# Mutations at the interface of a minibinder with a putative pre-16S rRNA nuclease

The starting design was a helical minibinder of 89 residues that laid its second helix against the target, a putative pre-16S rRNA nuclease. All structures and binding outcomes described here were computed rather than measured.

Target sequence: MTGDRKPAPTCAAVAVLAFDFGTRRIGVAVGNTLVRVAHPLATIEQERNKRFDSIAELINEWRPAILVVGLPLHADGTEHAMTERARRFARQLQGRFRLAVEFSDERWTTELAQAALDAQGTQGTVARGARDQVAAQLILQSWLDQHERTPGRT

Starting design: QSIVEILEEAGMTPKQAVMVGIDYIIEAARNKNNPELFREYAENAAEILKEYREEARKLLEEHKESLKEILKRYGYDYEEMMKLLKKLQ

Computed backbone of the complex, before any changes:
Amino acid sequence: MTGDRKPAPTCAAVAVLAFDFGTRRIGVAVGNTLVRVAHPLATIEQERNKRFDSIAELINEWRPAILVVGLPLHADGTEHAMTERARRFARQLQGRFRLAVEFSDERWTTELAQAALDAQGTQGTVARGARDQVAAQLILQSWLDQHERTPGRT
Amino acid sequence: QSIVEILEEAGMTPKQAVMVGIDYIIEAARNKNNPELFREYAENAAEILKEYREEARKLLEEHKESLKEILKRYGYDYEEMMKLLKKLQ
């Protein structure tokens, strides 16, 4: 059926937020399943009682249907201490906000984000906050790329 | 079906819709050497920005420097893109 009807997106276009979870900072990115371009959005500094308030504000603003959490793994795919912390963070997101939470395998995302910022000339302490957002952007872009709508592909 | 109709059927807010418009700006630049895709994406962006003028003004201002760098990476001048989008509106 090459052109008679192009109507119904059976997978609704939805907003997606992605998180690069860290013990000190959380990078956030936003995108959608229609055009599938990830954007860096925010960096949340880890203050114990306020990080989920900040996340709630972003969720209220962007109304995502899906949340994505980067799953930090060793290069060989094995888990390490941050992996379990990211899984716990995902459970907290699911329990607090009752949204679908998915993972994206993000080996090397911090190093790639730093390399991208170095290429742009971003430096210093400003780079740390921007790096977390870029890492979240890479997480989200990877997820969007893997979940590109192609039903005939299965 | 127009892009604005698609966004309305999806229940997108003006903010979500304008971010889709910004996404089309980026994709237009990424496809600048494919005239059919470039035209389609630029026209979609222009239509969205026209429909949601107030939110578009706010978000384009907020994301100006990031968008400028992204366009430069794809070899497209930010001012040329904005000028084209206004012309298409």

Binder Met12, in the loop before helix 2, rested on target Ala13. Along the helix, Lys15 lay against target Glu61 and Trp62, forming a salt bridge with the former. Gln16 hydrogen-bonded to the backbone of target Trp62, and Met19 met target His39 and Trp62. Asp23 hydrogen-bonded to target Asn32 and His39 while touching target Val35 and Val37, two loop valines also contacted by binder Tyr24 and Glu27, respectively.

Each candidate was made from, and compared with, the best design so far, termed the template. All mutations were in the binder.

## Tyr24 to Phe and Glu69 to Asp

Predicted affinity decreased following Tyr24 to Phe and Glu69 to Asp. Tyr24 had leaned on target Val35, while Glu69, in helix 4, had grazed target Gln120. The mutations removed only a hydroxyl and a methylene, yet the candidate could not be placed reliably on the target, leaving the loss unexplained.

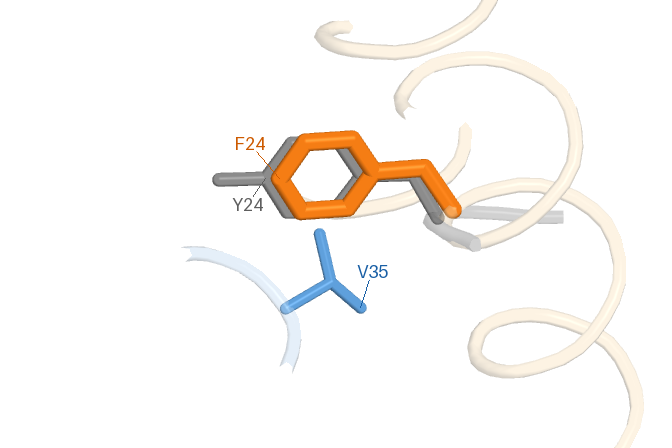
Tyr24 to Phe beside target Val35, with the old side chain in gray, the new in orange and the target in blue. Throughout, dashed lines are the polar contacts of just the one model drawn; the text follows the consensus of the predictions, so the two can differ.

## Ala10 to Ser and Val20 to Leu

As for Ala10 to Ser with Val20 to Leu, the binder ended up with worse modelled binding. Ala10, in helix 1, had brushed target Ala13, and Val20 had just reached target Asn32, Leu34 and Val35. Added polarity or bulk may have fitted poorly, but the new pose was too uncertain to tell.

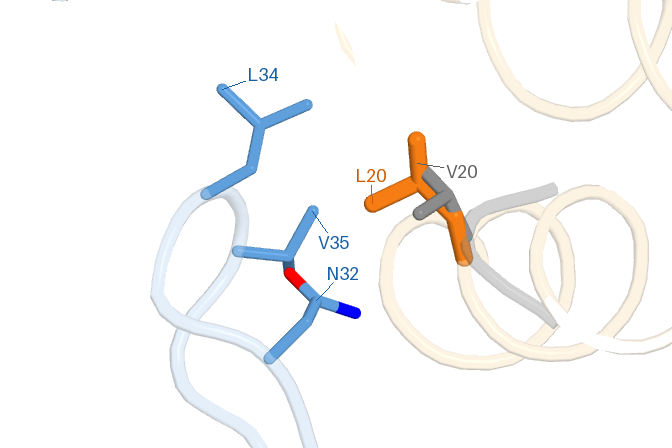
Val20 to Leu with target Asn32, Leu34 and Val35.

## Gly11 to Glu and Gln16 to Asp

With Gly11 to Glu and Gln16 to Asp, computed binding deteriorated. Loop residue Gly11 had skimmed target Arg63, and Gln16 had bonded to the target backbone at Trp62. No dependable pose emerged, although aspartate may have been too short for that bond, and added negative charge could have repelled target Glu61.

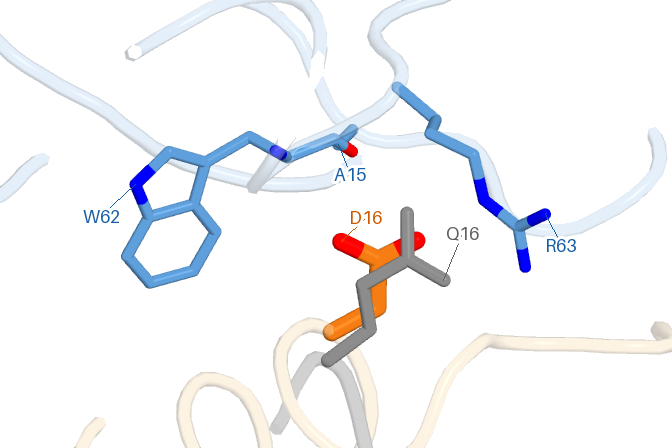
Gln16 to Asp with target Ala15, Trp62 and Arg63.

## Glu27 to Phe and Leu37 to Glu

Glu27 to Phe with Leu37 to Glu was predicted to weaken binding. Glu27 had rested on target Val37, whereas binder Leu37, in helix 3, had no persistent target contact. Phenylalanine might seem a natural partner for valine, but the complex was poorly defined, and any benefit could have been masked by the new charge in helix 3.

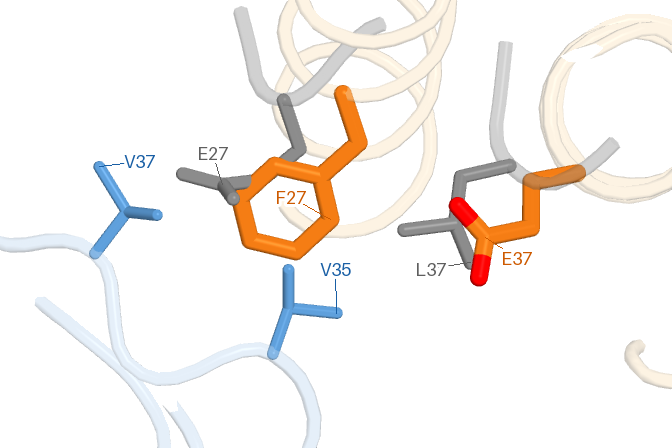
Glu27 to Phe and Leu37 to Glu, with target Val35 and Val37.

## Gln16 to Trp and Tyr24 to Ile

Introduced together, Gln16 to Trp and Tyr24 to Ile were a setback for predicted binding. They removed the amide bonded to target Trp62 and the ring lying on target Val35. The rigid indole may have been hard to accommodate, although the new contacts could not be established.

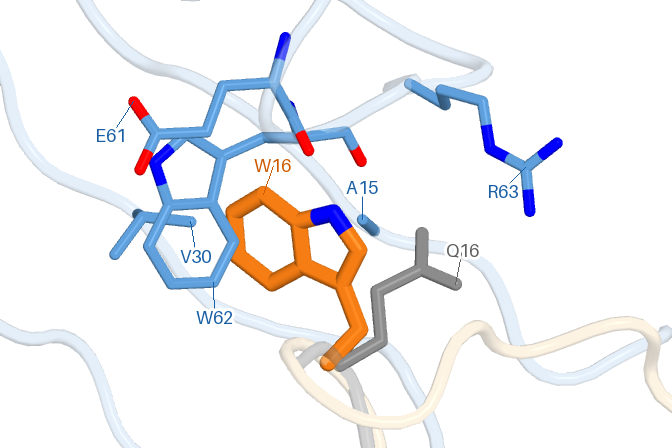
Gln16 to Trp, laid onto the template's pose, with target Ala15, Val30 and Trp62.

## Asp23 to Thr and Ile26 to Met

Versus the template, the Asp23 to Thr and Ile26 to Met candidate was modelled as the weaker binder, with no reliable pose. It gave up the carboxylate bonded to target Asn32 and His39, along with an isoleucine that had grazed target Val37 and His39. Threonine can hydrogen-bond, but its branched side chain may have suited this helical site poorly.

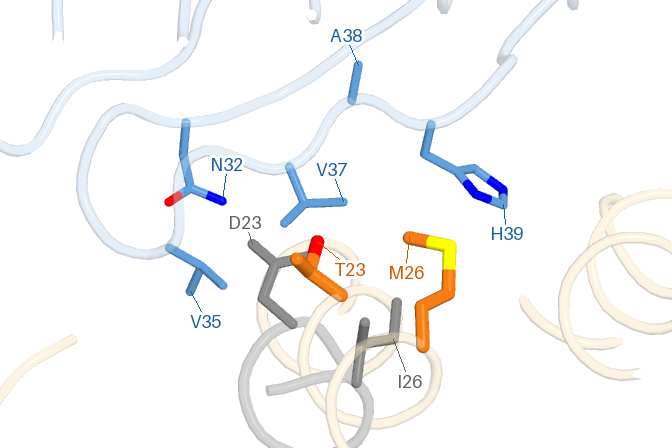
Asp23 to Thr and Ile26 to Met, with target Asn32, Val35, Val37 and His39.

## Asp23 to Phe and Arg73 to Glu

Computed affinity fell after Asp23 to Phe and Arg73 to Glu. Phenylalanine could not reproduce the aspartate's hydrogen bonds, while the charge reversal in helix 4 altered a residue only faintly touching target Gln120. With the binder's placement unresolved, their effects could not be separated.

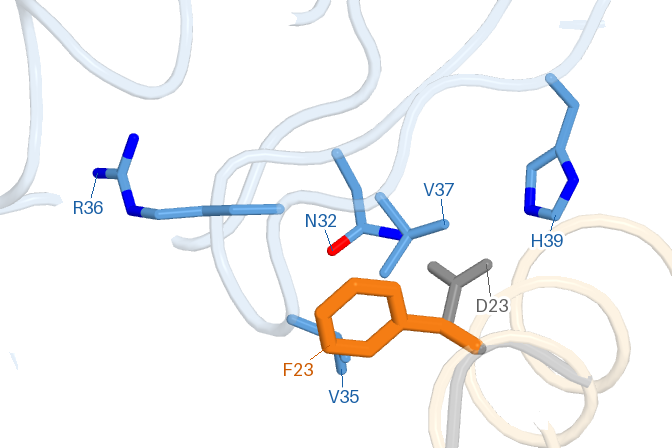
Asp23 to Phe, laid onto the template's pose, with target Asn32, Val35, Val37 and His39.

## Val20 to Ala and Asp23 to Phe

As for Val20 to Ala with Asp23 to Phe, the binder again came out worse in prediction. Alanine shortened the reach toward target Leu34 and Val35, and the pose was doubtful. A second loss with Phe23 suggested that a large ring did not suit the space beside target Asn32 and His39.

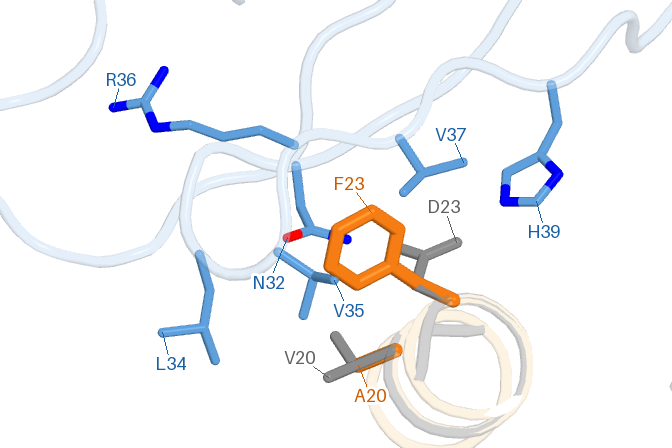
Asp23 to Phe and Val20 to Ala, laid onto the template's pose, with target Asn32, Leu34, Val35 and His39.

## Met12 to Tyr and Asp23 to Met

Modelled binding deteriorated with Met12 to Tyr and Asp23 to Met. A stiffer ring replaced the side chain on target Ala13, and a longer, nonpolar chain replaced the partner of target Asn32 and His39. Either could have disturbed the fit, and no trustworthy pose distinguished them.

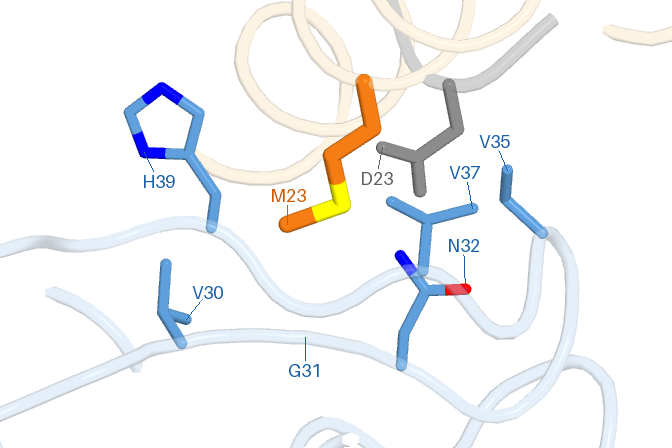
Asp23 to Met with target Asn32, Val35, Val37 and His39.

## Glu27 to Tyr and Arg73 to Tyr

Glu27 to Tyr with Arg73 to Tyr was expected to weaken binding. Rings replaced flexible, charged side chains that had lain on target Val37 and brushed target Gln120, respectively. The new contacts were uncertain, but the earlier loss with Phe27 also hinted that aromatic bulk fitted poorly there.

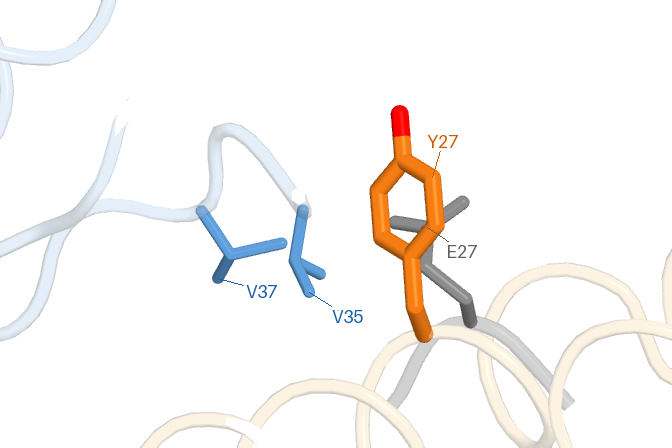
Glu27 to Tyr with target Val35 and Val37.

## Asp23 to Ser and Glu80 to Asp

Introduced together, Asp23 to Ser and Glu80 to Asp greatly improved predicted binding, and this candidate became the template. Ser23 lost the hydrogen bond to target Asn32 but kept that to His39 and stayed against Val35 and Val37. Around it, binder Val20, Ile22 and Ile26 gained packing against target Val35, His39 and Val37, respectively.

A small, uncharged, unbranched side chain plausibly let helix 2 settle closer while still satisfying the histidine, which would also fit the losses with threonine, phenylalanine and methionine. Position 80, in helix 5, made no lasting target contact before or after, although its contribution was not tested separately.

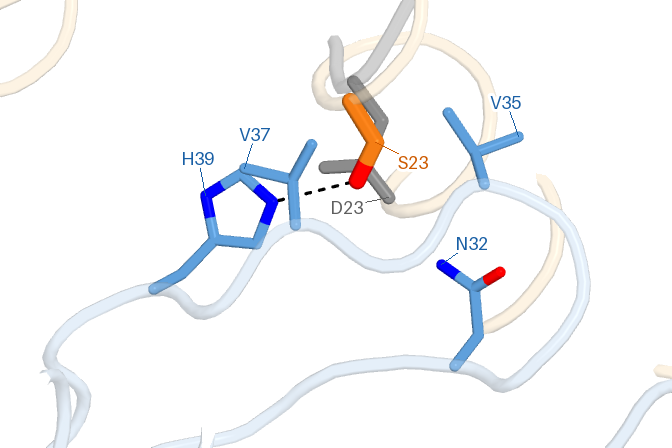
Asp23 to Ser with target Asn32, Val35, Val37 and His39.

## Ile3 to Val and Arg73 to Phe

Versus the new template, the Ile3 to Val and Arg73 to Phe candidate was modelled as a far weaker binder. Ile3, in helix 1, had only skimmed target Leu34, as Arg73 had target Ala116. Such marginal contacts did not explain the size of the loss, and the candidate's placement was unreliable.

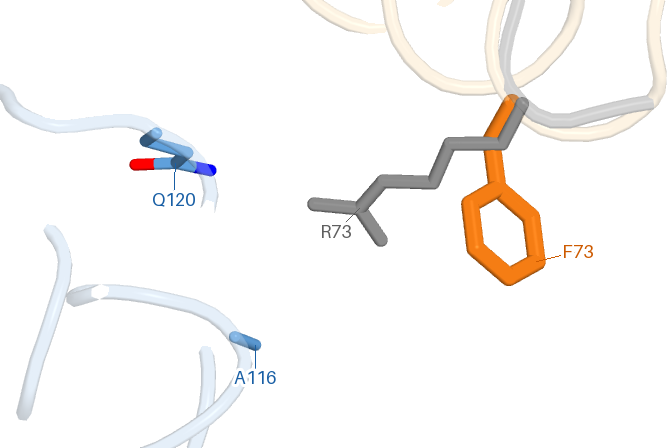
Arg73 to Phe, laid onto the template's pose, with target Ala116 and Gln120.

## Gln16 to Met and Met19 to Phe

Predicted affinity increased following Gln16 to Met and Met19 to Phe, and both were carried into the template. Gln16 had touched target Ala15 and hydrogen-bonded to the backbone of Trp62 and Arg63. Met16 traded those bonds for broader packing against target Ala15, Val30, Asn32 and Trp62. Phe19 retained target His39 and Trp62 and added Val30.

Binder Thr13 gained a hydrogen bond to the backbone of target Glu61 and contact with Arg63, while binder Val20 and Ile22 lost their recently gained packing. Fuller coverage of the nonpolar patch around target Val30 probably outweighed the losses, with flexible methionine fitting where aspartate and tryptophan may not have. Neither mutation was tested alone.

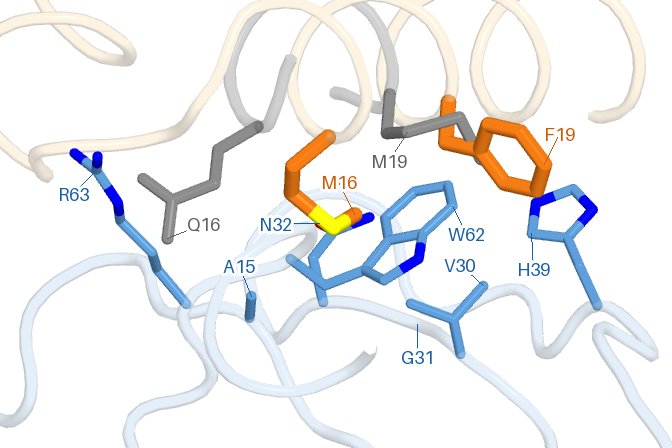
Gln16 to Met and Met19 to Phe, with target Ala15, Val30, Asn32, His39 and Trp62.

## Arg30 to Met and Leu37 to Val

As for Arg30 to Met with Leu37 to Val, computed binding ended up far worse. These positions, in helices 2 and 3, lacked persistent target contacts before and after, so the interface offered no explanation. The binder's own helical packing may have suffered.

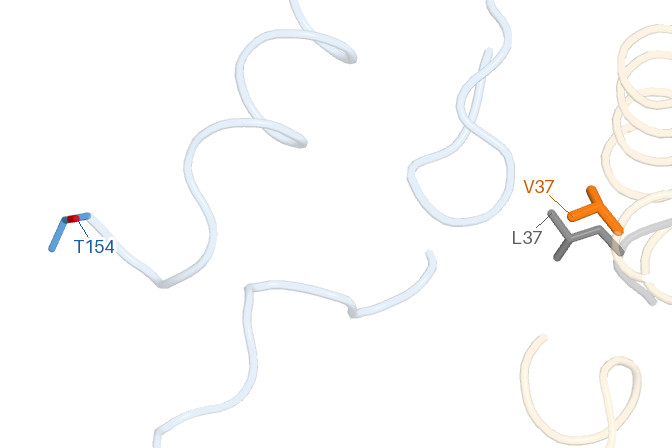
Leu37 to Val with target Thr154.

## Gly11 to Ser and Thr13 to Arg

With Gly11 to Ser and Thr13 to Arg, modelled binding deteriorated sharply. Position 11 held no lasting target contact in either form. Thr13 had engaged target Glu61 and Arg63, whereas Arg13 merely grazed target Arg36, Val37 and Gln141 in a shifted pose. Losing the threonine's anchorage or the glycine's flexibility could have displaced the loop.

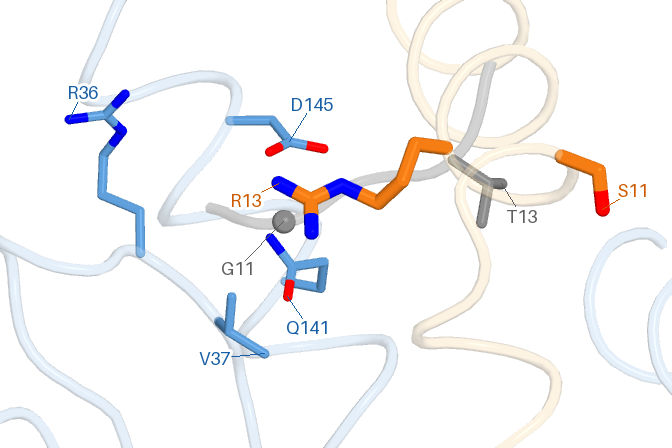
Thr13 to Arg and Gly11 to Ser, with the template laid onto the new pose, and target Arg36, Val37 and Gln141.

## The final design

The best design carried Gln16 to Met, Met19 to Phe, Asp23 to Ser and Glu80 to Asp. It was predicted to bind far better than the starting design, through a confidently modelled interface.

Final design: QSIVEILEEAGMTPKMAVFVGISYIIEAARNKNNPELFREYAENAAEILKEYREEARKLLEEHKESLKEILKRYGYDYEDMMKLLKKLQ

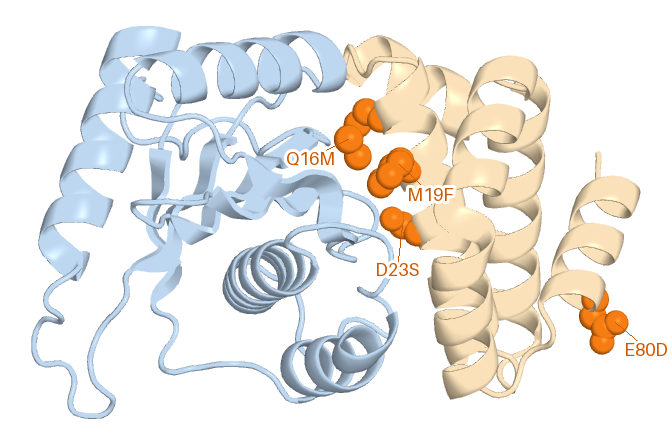
The final complex, with the target pale blue, the binder pale orange and the mutated side chains as orange spheres.

## What the target favored

Helix 2 and the preceding loop carried the interface. The predictions favored flexible, nonpolar Met16 together with aromatic Phe19 over target Val30 and Trp62, and a small hydrogen-bonding residue at position 23 facing target His39. Around these, the best design retained Met12 on target Ala13 and Val14, Thr13 and Lys15 as polar partners of target Glu61, Val20 against target Asn32, and Tyr24 and Glu27 on target Val35 and Val37.

The predictions disfavored candidates with bulk or branching at binder position 23, aspartate or tryptophan at 16, rings at 27, or arginine at 13. Mutations away from the interface could also be costly. Because all mutations came in pairs, these preferences at individual positions remained inferences.